The starting design was a 120-residue nanobody, modelled with its three binding loops (CDR1, CDR2 and CDR3) against a strongly acidic face of its target, a DUF3052 domain-containing protein from Actinomycetota.

Target sequence: MSQKSAVKPLDFKDGQIVQEFLWDQDVDEALREAVAEQTGNELVDEDYADLVDGAIIWWREDDGEVDDLTDCLVDATQNFAGPGVVWVITPKSALPGHVSPFTIESAAQVAGLHATSSVVVAPDWAGIRVQTRDRA

Starting nanobody: QVQLVESGGALVQPGGSLRLSCAASGRTISDFRMRWYRQAPGKEREWVAYISKSGDITLYEDSVKGRFTISRDDARNTVYLQMNSLKPEDTAVYYCAAVEVISGRQYTYWGQGTQVTVSS

Predicted complex (target, then binder):
Amino acid sequence: MSQKSAVKPLDFKDGQIVQEFLWDQDVDEALREAVAEQTGNELVDEDYADLVDGAIIWWREDDGEVDDLTDCLVDATQNFAGPGVVWVITPKSALPGHVSPFTIESAAQVAGLHATSSVVVAPDWAGIRVQTRDRA
Amino acid sequence: QVQLVESGGALVQPGGSLRLSCAASGRTISDFRMRWYRQAPGKEREWVAYISKSGDITLYEDSVKGRFTISRDDARNTVYLQMNSLKPEDTAVYYCAAVEVISGRQYTYWGQGTQVTVSS
Repeated sequence: MSQKSAVKPLDFKDGQIVQEFLWDQDVDEALREAVAEQTGNELVDEDYADLVDGAIIWWREDDGEVDDLTDCLVDATQNFAGPGVVWVITPKSALPGHVSPFTIESAAQVAGLHATSSVVVAPDWAGIRVQTRDRA
Repeated sequence: QVQLVESGGALVQPGGSLRLSCAASGRTISDFRMRWYRQAPGKEREWVAYISKSGDITLYEDSVKGRFTISRDDARNTVYLQMNSLKPEDTAVYYCAAVEVISGRQYTYWGQGTQVTVSS
């Protein structure tokens, strides 16, 4: 039973610019709209060339292997204005196109990022939160 | 590069059926997710149907759901759109698109389109 404060699993904040990678017709439009409402900005696409605060990556098995996801994570974080978060969003484990959290965590580690466990973010989608590593 | 050529567009009466074909060359469609779009005069191009690389996932725009069926035949390097119960609102140029992901980047390739006209 959902509580009044169902904190969005995607933890972006008002005013942030969030870049979207690998959008296709299978995405959850309500999740995209929720991010845009939370930030007050429309998502920017892969061709956006300015600084961003975070990113979301829609990732399916047929999008590539772990090295391809690593490349996408590097590309997604290259334009971060500072420390930030990437959400990697993959079909849920029972659905076609699912990519295991282990694979996503492995790609994040190679990209120099820190990943958490998988969380359901939409009816057919799981998300893994990946953040930049702080340096003292 | 992949090249896409649509065919099968015609003039049909309301309630009729057509099958559109999208023949690919240069590359095999097994590397691509495939989509159909359409564009009516004076309107923006709109998405119609989608099929994954494996064919396990098909998706449709709400107005065509139950009437249109996308399929792929990787051996013939061709994608199809079976259109049944056609309505005047389906009148448009229909475009095939192929989408691949290379190193985490998405690339889209378009065909030239084929005209479908639904009119009495």

Residues are numbered sequentially along each chain, not by an antibody scheme. Every structure and binding outcome here was predicted by computer, and none was measured.

In CDR1, Arg33 formed salt bridges with the target's Asp24, Asp62 and Asp63, and Arg35 joined it at Asp24. The binder's Trp47, Tyr50 and Leu59 gathered around target Gln25. In CDR3, Val101 and Gln106 rested against target Leu22, while Arg105 reached target Asp75.

The first design changed arginine 105 to valine, and its predicted binding fell far short of the starting design's. The arginine had paired with target Asp75 and hydrogen-bonded to the backbone of target Glu46. Short, uncharged valine can do neither, which may be why the variant could not be placed reliably on the target.

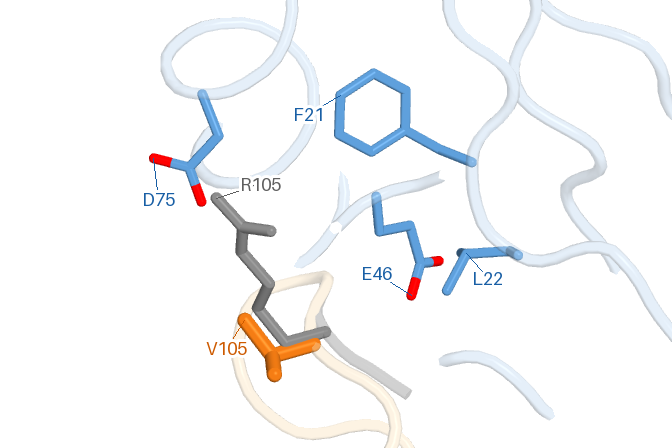
Arginine 105 to valine, with the old side chain in gray, the new one in orange and target Phe21, Leu22, Glu46 and Asp75 in blue. Each close-up shows one of several predicted models, with close polar atoms joined by dashes; only those that persist from model to model count as bonds in the text.

With lysine 53 to arginine, in CDR2, predicted affinity stayed about where it was. Both side chains lay against target Asp62 and bonded to its backbone, although a hydrogen bond from the binder's own backbone disappeared. One long, positive residue seemed to stand in for the other, and the starting design remained the best so far.

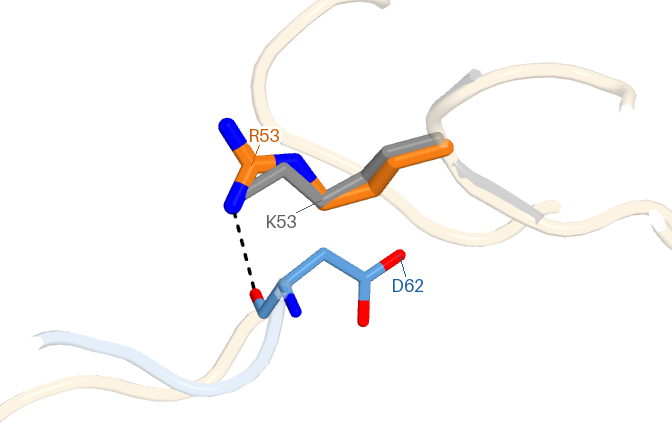
Lysine 53 to arginine, beside target Asp62.

Changing tyrosine 50 to lysine, also in CDR2, was a predicted setback. Tyrosine had leaned on target Asp24 and Gln25. Lysine gained a salt bridge to Asp24, but left Gln25 and came close to the target's positive Arg60. That repulsion and the lost packing plausibly outweighed the new ion pair.

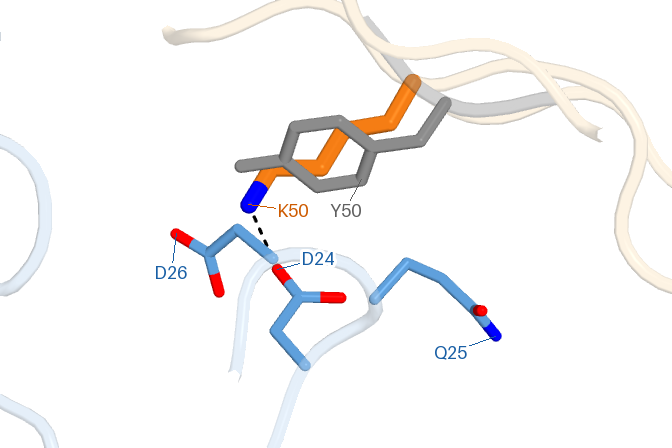
Tyrosine 50 to lysine, near target Asp24, Gln25 and Asp26.

Mutating arginine 105 to tyrosine was expected to impair binding severely. No trustworthy pose emerged to show what replaced the arginine's links to target Glu46 and Asp75. With a large ring faring as poorly as valine, charge or hydrogen-bond geometry seemed to matter more here than bulk.

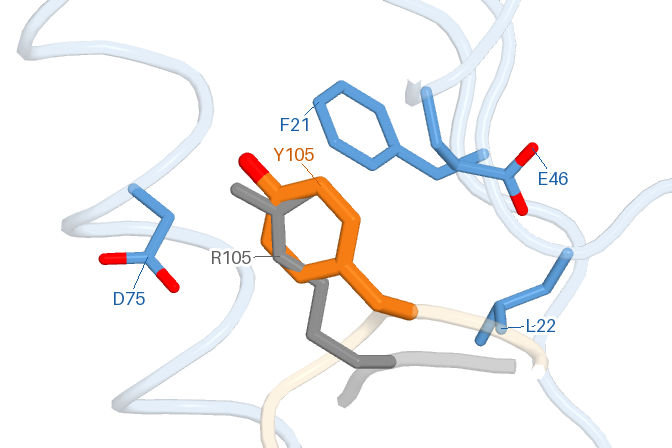
Arginine 105 to tyrosine, with target Phe21, Leu22, Glu46 and Asp75.

The design combining tyrosine 50 to isoleucine with lysine 53 to arginine gave a predicted affinity gain. Ile50 touched target Gln25 but no longer Asp24, and Arg53 kept the lysine's contacts with target Asp62. Elsewhere, framework Trp47 gained a hydrogen bond to target Gln25, and Ser103 drew away from target Asp71.

Since Arg53 alone had been neutral, the gain probably came from Ile50 or from the pairing, perhaps because a smaller neighbour let Trp47 settle. Both mutations were carried forward.

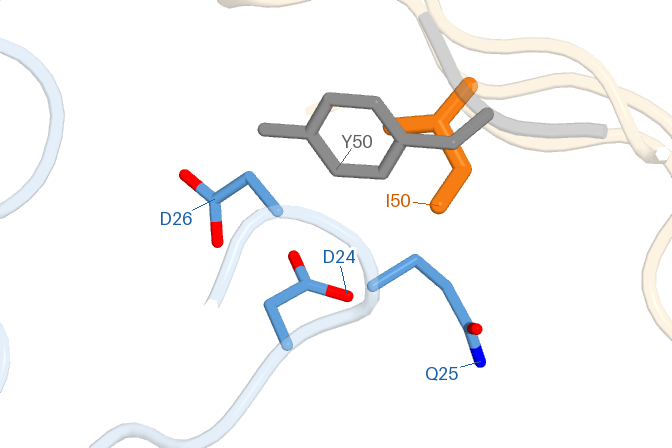
Tyrosine 50 to isoleucine, near target Asp24, Gln25 and Asp26.

For arginine 33 to glycine together with arginine 105 to serine, computed binding was far weaker than for the best design so far. The pair removed Arg33's salt bridges to the target's aspartates and Arg105's bond to target Glu46, and left no dependable pose. Losing positive charge against an acidic surface is a likely cause, but the blame cannot be divided between the mutations.

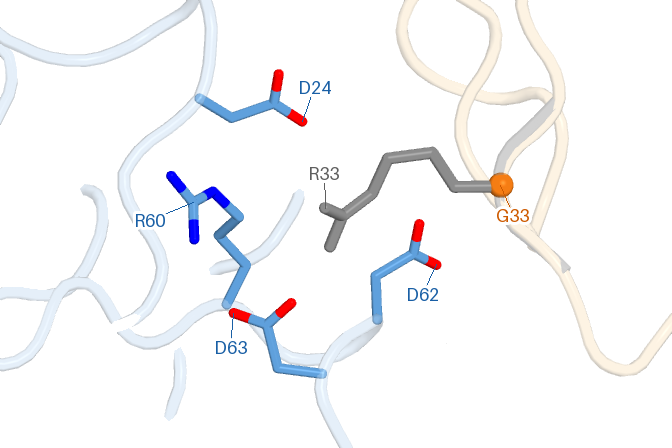
Arginine 33 to glycine, with the variant laid onto the earlier design's pose beside target Asp24, Arg60, Asp62 and Asp63.

The serine 54 to aspartate variant matched the best design so far in predicted binding and was not kept. Either residue only grazed target Asp62, although neighbouring Arg53 lost a hydrogen bond to that aspartate's backbone. This CDR2 position was apparently peripheral enough to tolerate a negative charge.

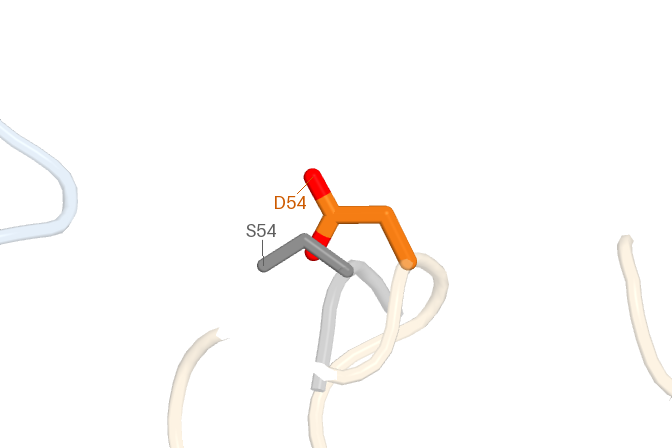
Serine 54 to aspartate, with no target residue close enough to be drawn.

With serine 103 to lysine, in CDR3, modelled affinity hardly moved. Serine had sat at the fringe of target Asp71, Cys72 and Asp75. Lysine reached Asp71 but formed no salt bridge, which may explain why the extra charge bought nothing. Serine stayed.

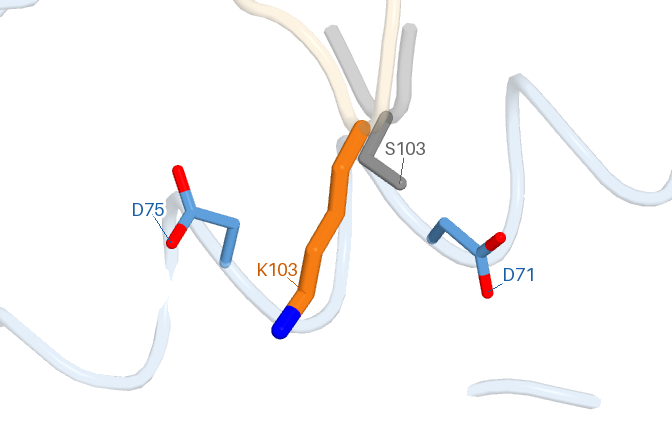
Serine 103 to lysine, near target Asp71 and Asp75.

Changing the binder's isoleucine 57 to phenylalanine amounted to a predicted improvement. This CDR2 side chain switched partners, from target Pro96 to target Asp26. The flat ring may have covered that loop surface better, though the exchange of contacts does not by itself explain the gain. This became the best design so far.

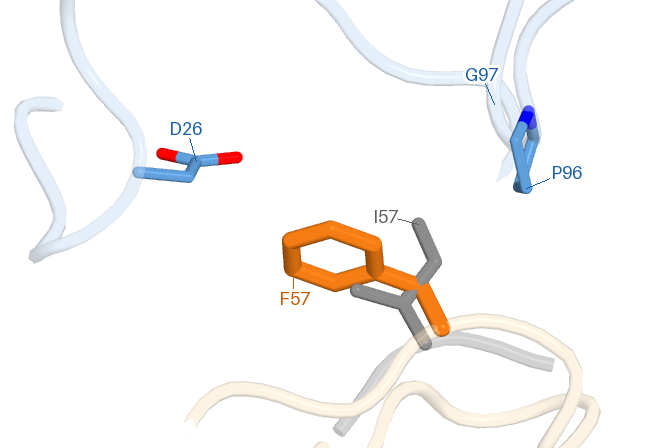
Isoleucine 57 to phenylalanine, with target Asp26, Pro96 and Gly97.

Mutating glycine 104 to leucine, in CDR3, was predicted to improve binding. Lacking a side chain, glycine had only skimmed target Phe21, Leu22, Glu46 and Cys72. Leucine nestled between the target's strand residues Phe21 and Ile57 and its helix residues Cys72, Asp75 and Ala76, and the binder's Ser103 gained a hydrogen bond to Asp75. The likely benefit was filling a largely hydrophobic pocket and shielding it from water. Leu104 was kept.

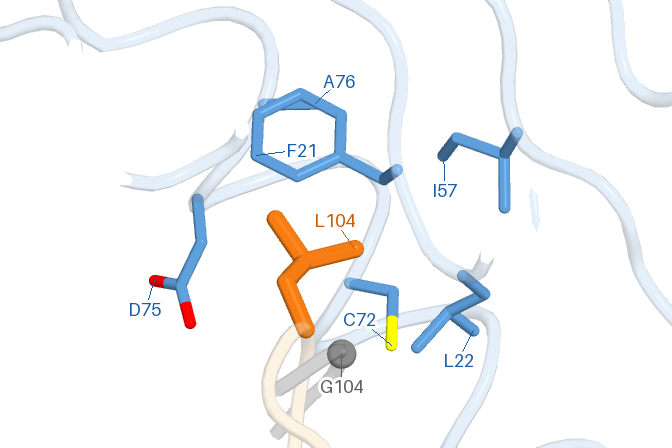
Glycine 104 to leucine, among target Phe21, Leu22, Ile57, Cys72, Asp75 and Ala76.

Reverting arginine 53 to lysine left predicted affinity level with the best design so far. The hydrogen bonds and packing at target Asp62 were unchanged, again suggesting that the two residues were interchangeable. Arginine stayed in place.

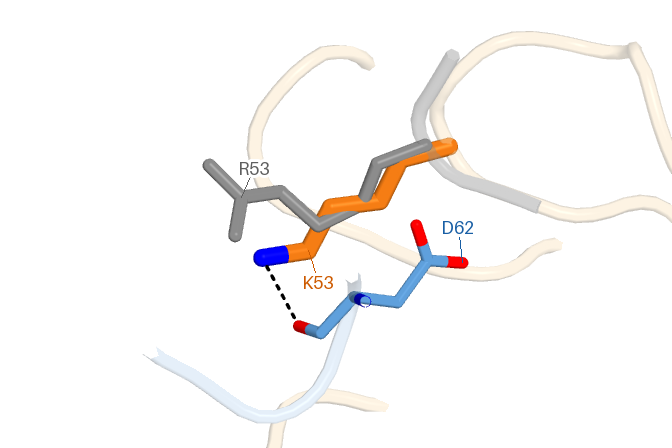
Arginine 53 to lysine, beside target Asp62.

Computed binding for serine 52 to tyrosine plus glutamine 106 to valine was much weaker. In CDR2, where serine had scarcely reached target Asp62, tyrosine pressed against it and hydrogen-bonded to target Asp26. In CDR3, valine still touched target Leu22 but lost glutamine's hydrogen bond to the backbone of target Trp23, and Leu104 lost contact with target Ile57. The missing bond or the added bulk could have unsettled CDR3, but neither mutation was tried alone, and neither was kept.

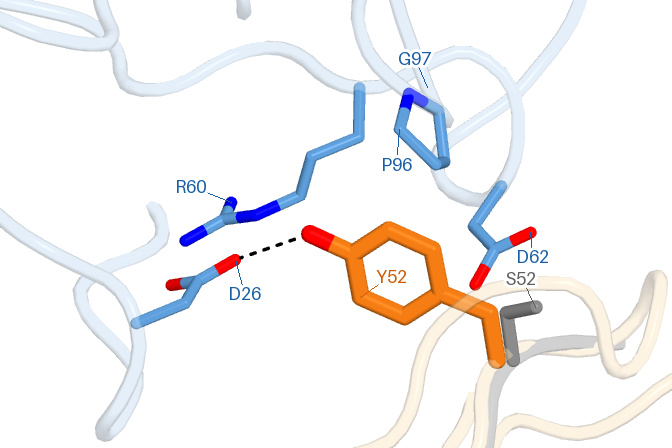
Serine 52 to tyrosine, with target Asp26, Arg60, Asp62, Pro96 and Gly97.

The valine 101 to tryptophan variant underperformed the best design so far in predicted binding. Valine had fitted against target Leu22 and Asp63, whereas tryptophan held only Leu22. The binder's Gln106 also let go of target Leu22 and Trp23, and Leu104 parted from target Ile57. The big ring seemingly pushed its CDR3 neighbours out of position, and valine stayed.

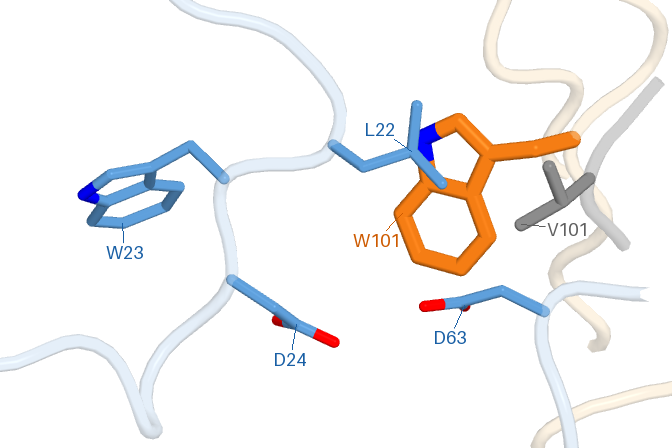
Valine 101 to tryptophan, near target Leu22, Trp23, Asp24 and Asp63.

With isoleucine 50 to leucine, expected affinity held about steady. Leucine lay against target Gln25 as isoleucine had, although Trp47 lost its hydrogen bond there. That bond was therefore unlikely to be the whole reason for the earlier gain, and a medium-sized aliphatic residue may simply suit this spot. Isoleucine was retained.

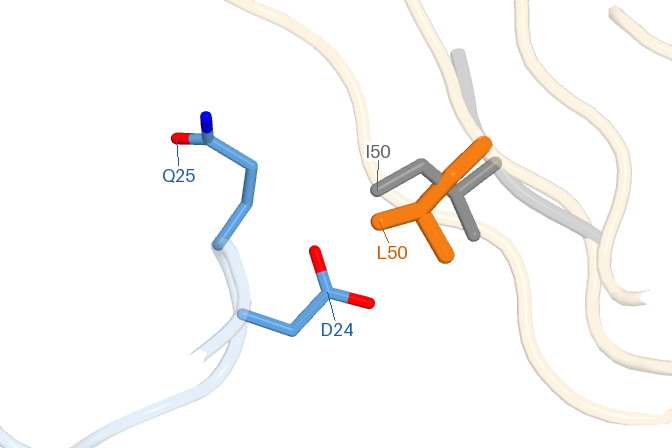
Isoleucine 50 to leucine, beside target Asp24 and Gln25.

Aspartate 56 to asparagine, in CDR2, came out as a neutral change in the prediction. Asparagine settled against target Pro96, which aspartate had only brushed. Neither the closer contact nor the removal of a negative charge appeared to count for much, and the mutation was not adopted.

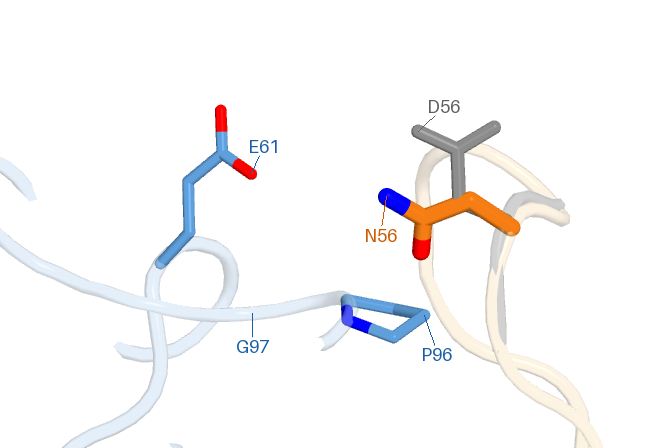
Aspartate 56 to asparagine, near target Glu61, Pro96 and Gly97.

The best design overall carried tyrosine 50 to isoleucine, lysine 53 to arginine, isoleucine 57 to phenylalanine and glycine 104 to leucine. It was predicted to bind far better than the starting design, with a confidently modelled interface.

Final nanobody: QVQLVESGGALVQPGGSLRLSCAASGRTISDFRMRWYRQAPGKEREWVAIISRSGDFTLYEDSVKGRFTISRDDARNTVYLQMNSLKPEDTAVYYCAAVEVISLRQYTYWGQGTQVTVSS

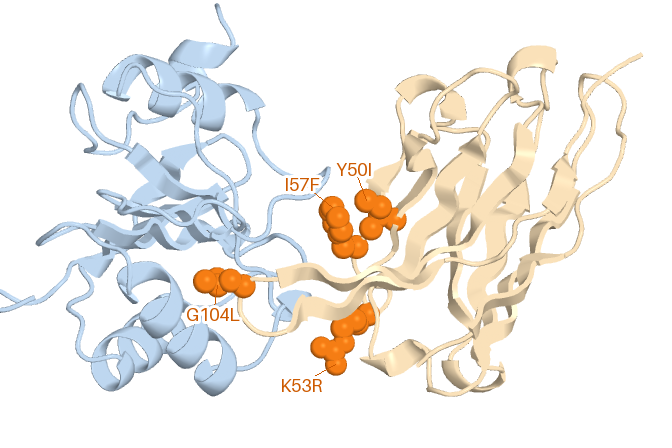
The whole final complex, with the target in pale blue, the binder in pale orange and the side chains that differ from the start as orange spheres.

Against this target, the predictions favor well-placed positive charges combined with snug hydrophobic packing. The binder's Arg33 and Arg35 met the aspartate cluster, while Arg105 held the backbone of target Glu46 and, in the final model, paired with Asp47. Position 53 accepted either lysine or arginine against target Asp62.

For packing, they favor leucine at binder position 104, in the pocket by target Phe21 and Cys72, phenylalanine at 57 against target Asp26, and isoleucine or leucine at 50, alongside Trp47 and Leu59 at target Gln25. They also favor a compact valine at 101, with Gln106 bonded to the backbone of target Trp23.

They argue against replacing Arg105 with an uncharged residue, putting lysine at 50 near target Arg60, or crowding position 101. The paired changes at 33 and 105, and at 52 and 106, are also best avoided. Making the binder more positive at the margins, at 56 or 103, brought no predicted benefit, so even on this acidic surface a charge seems to need the right partner within reach.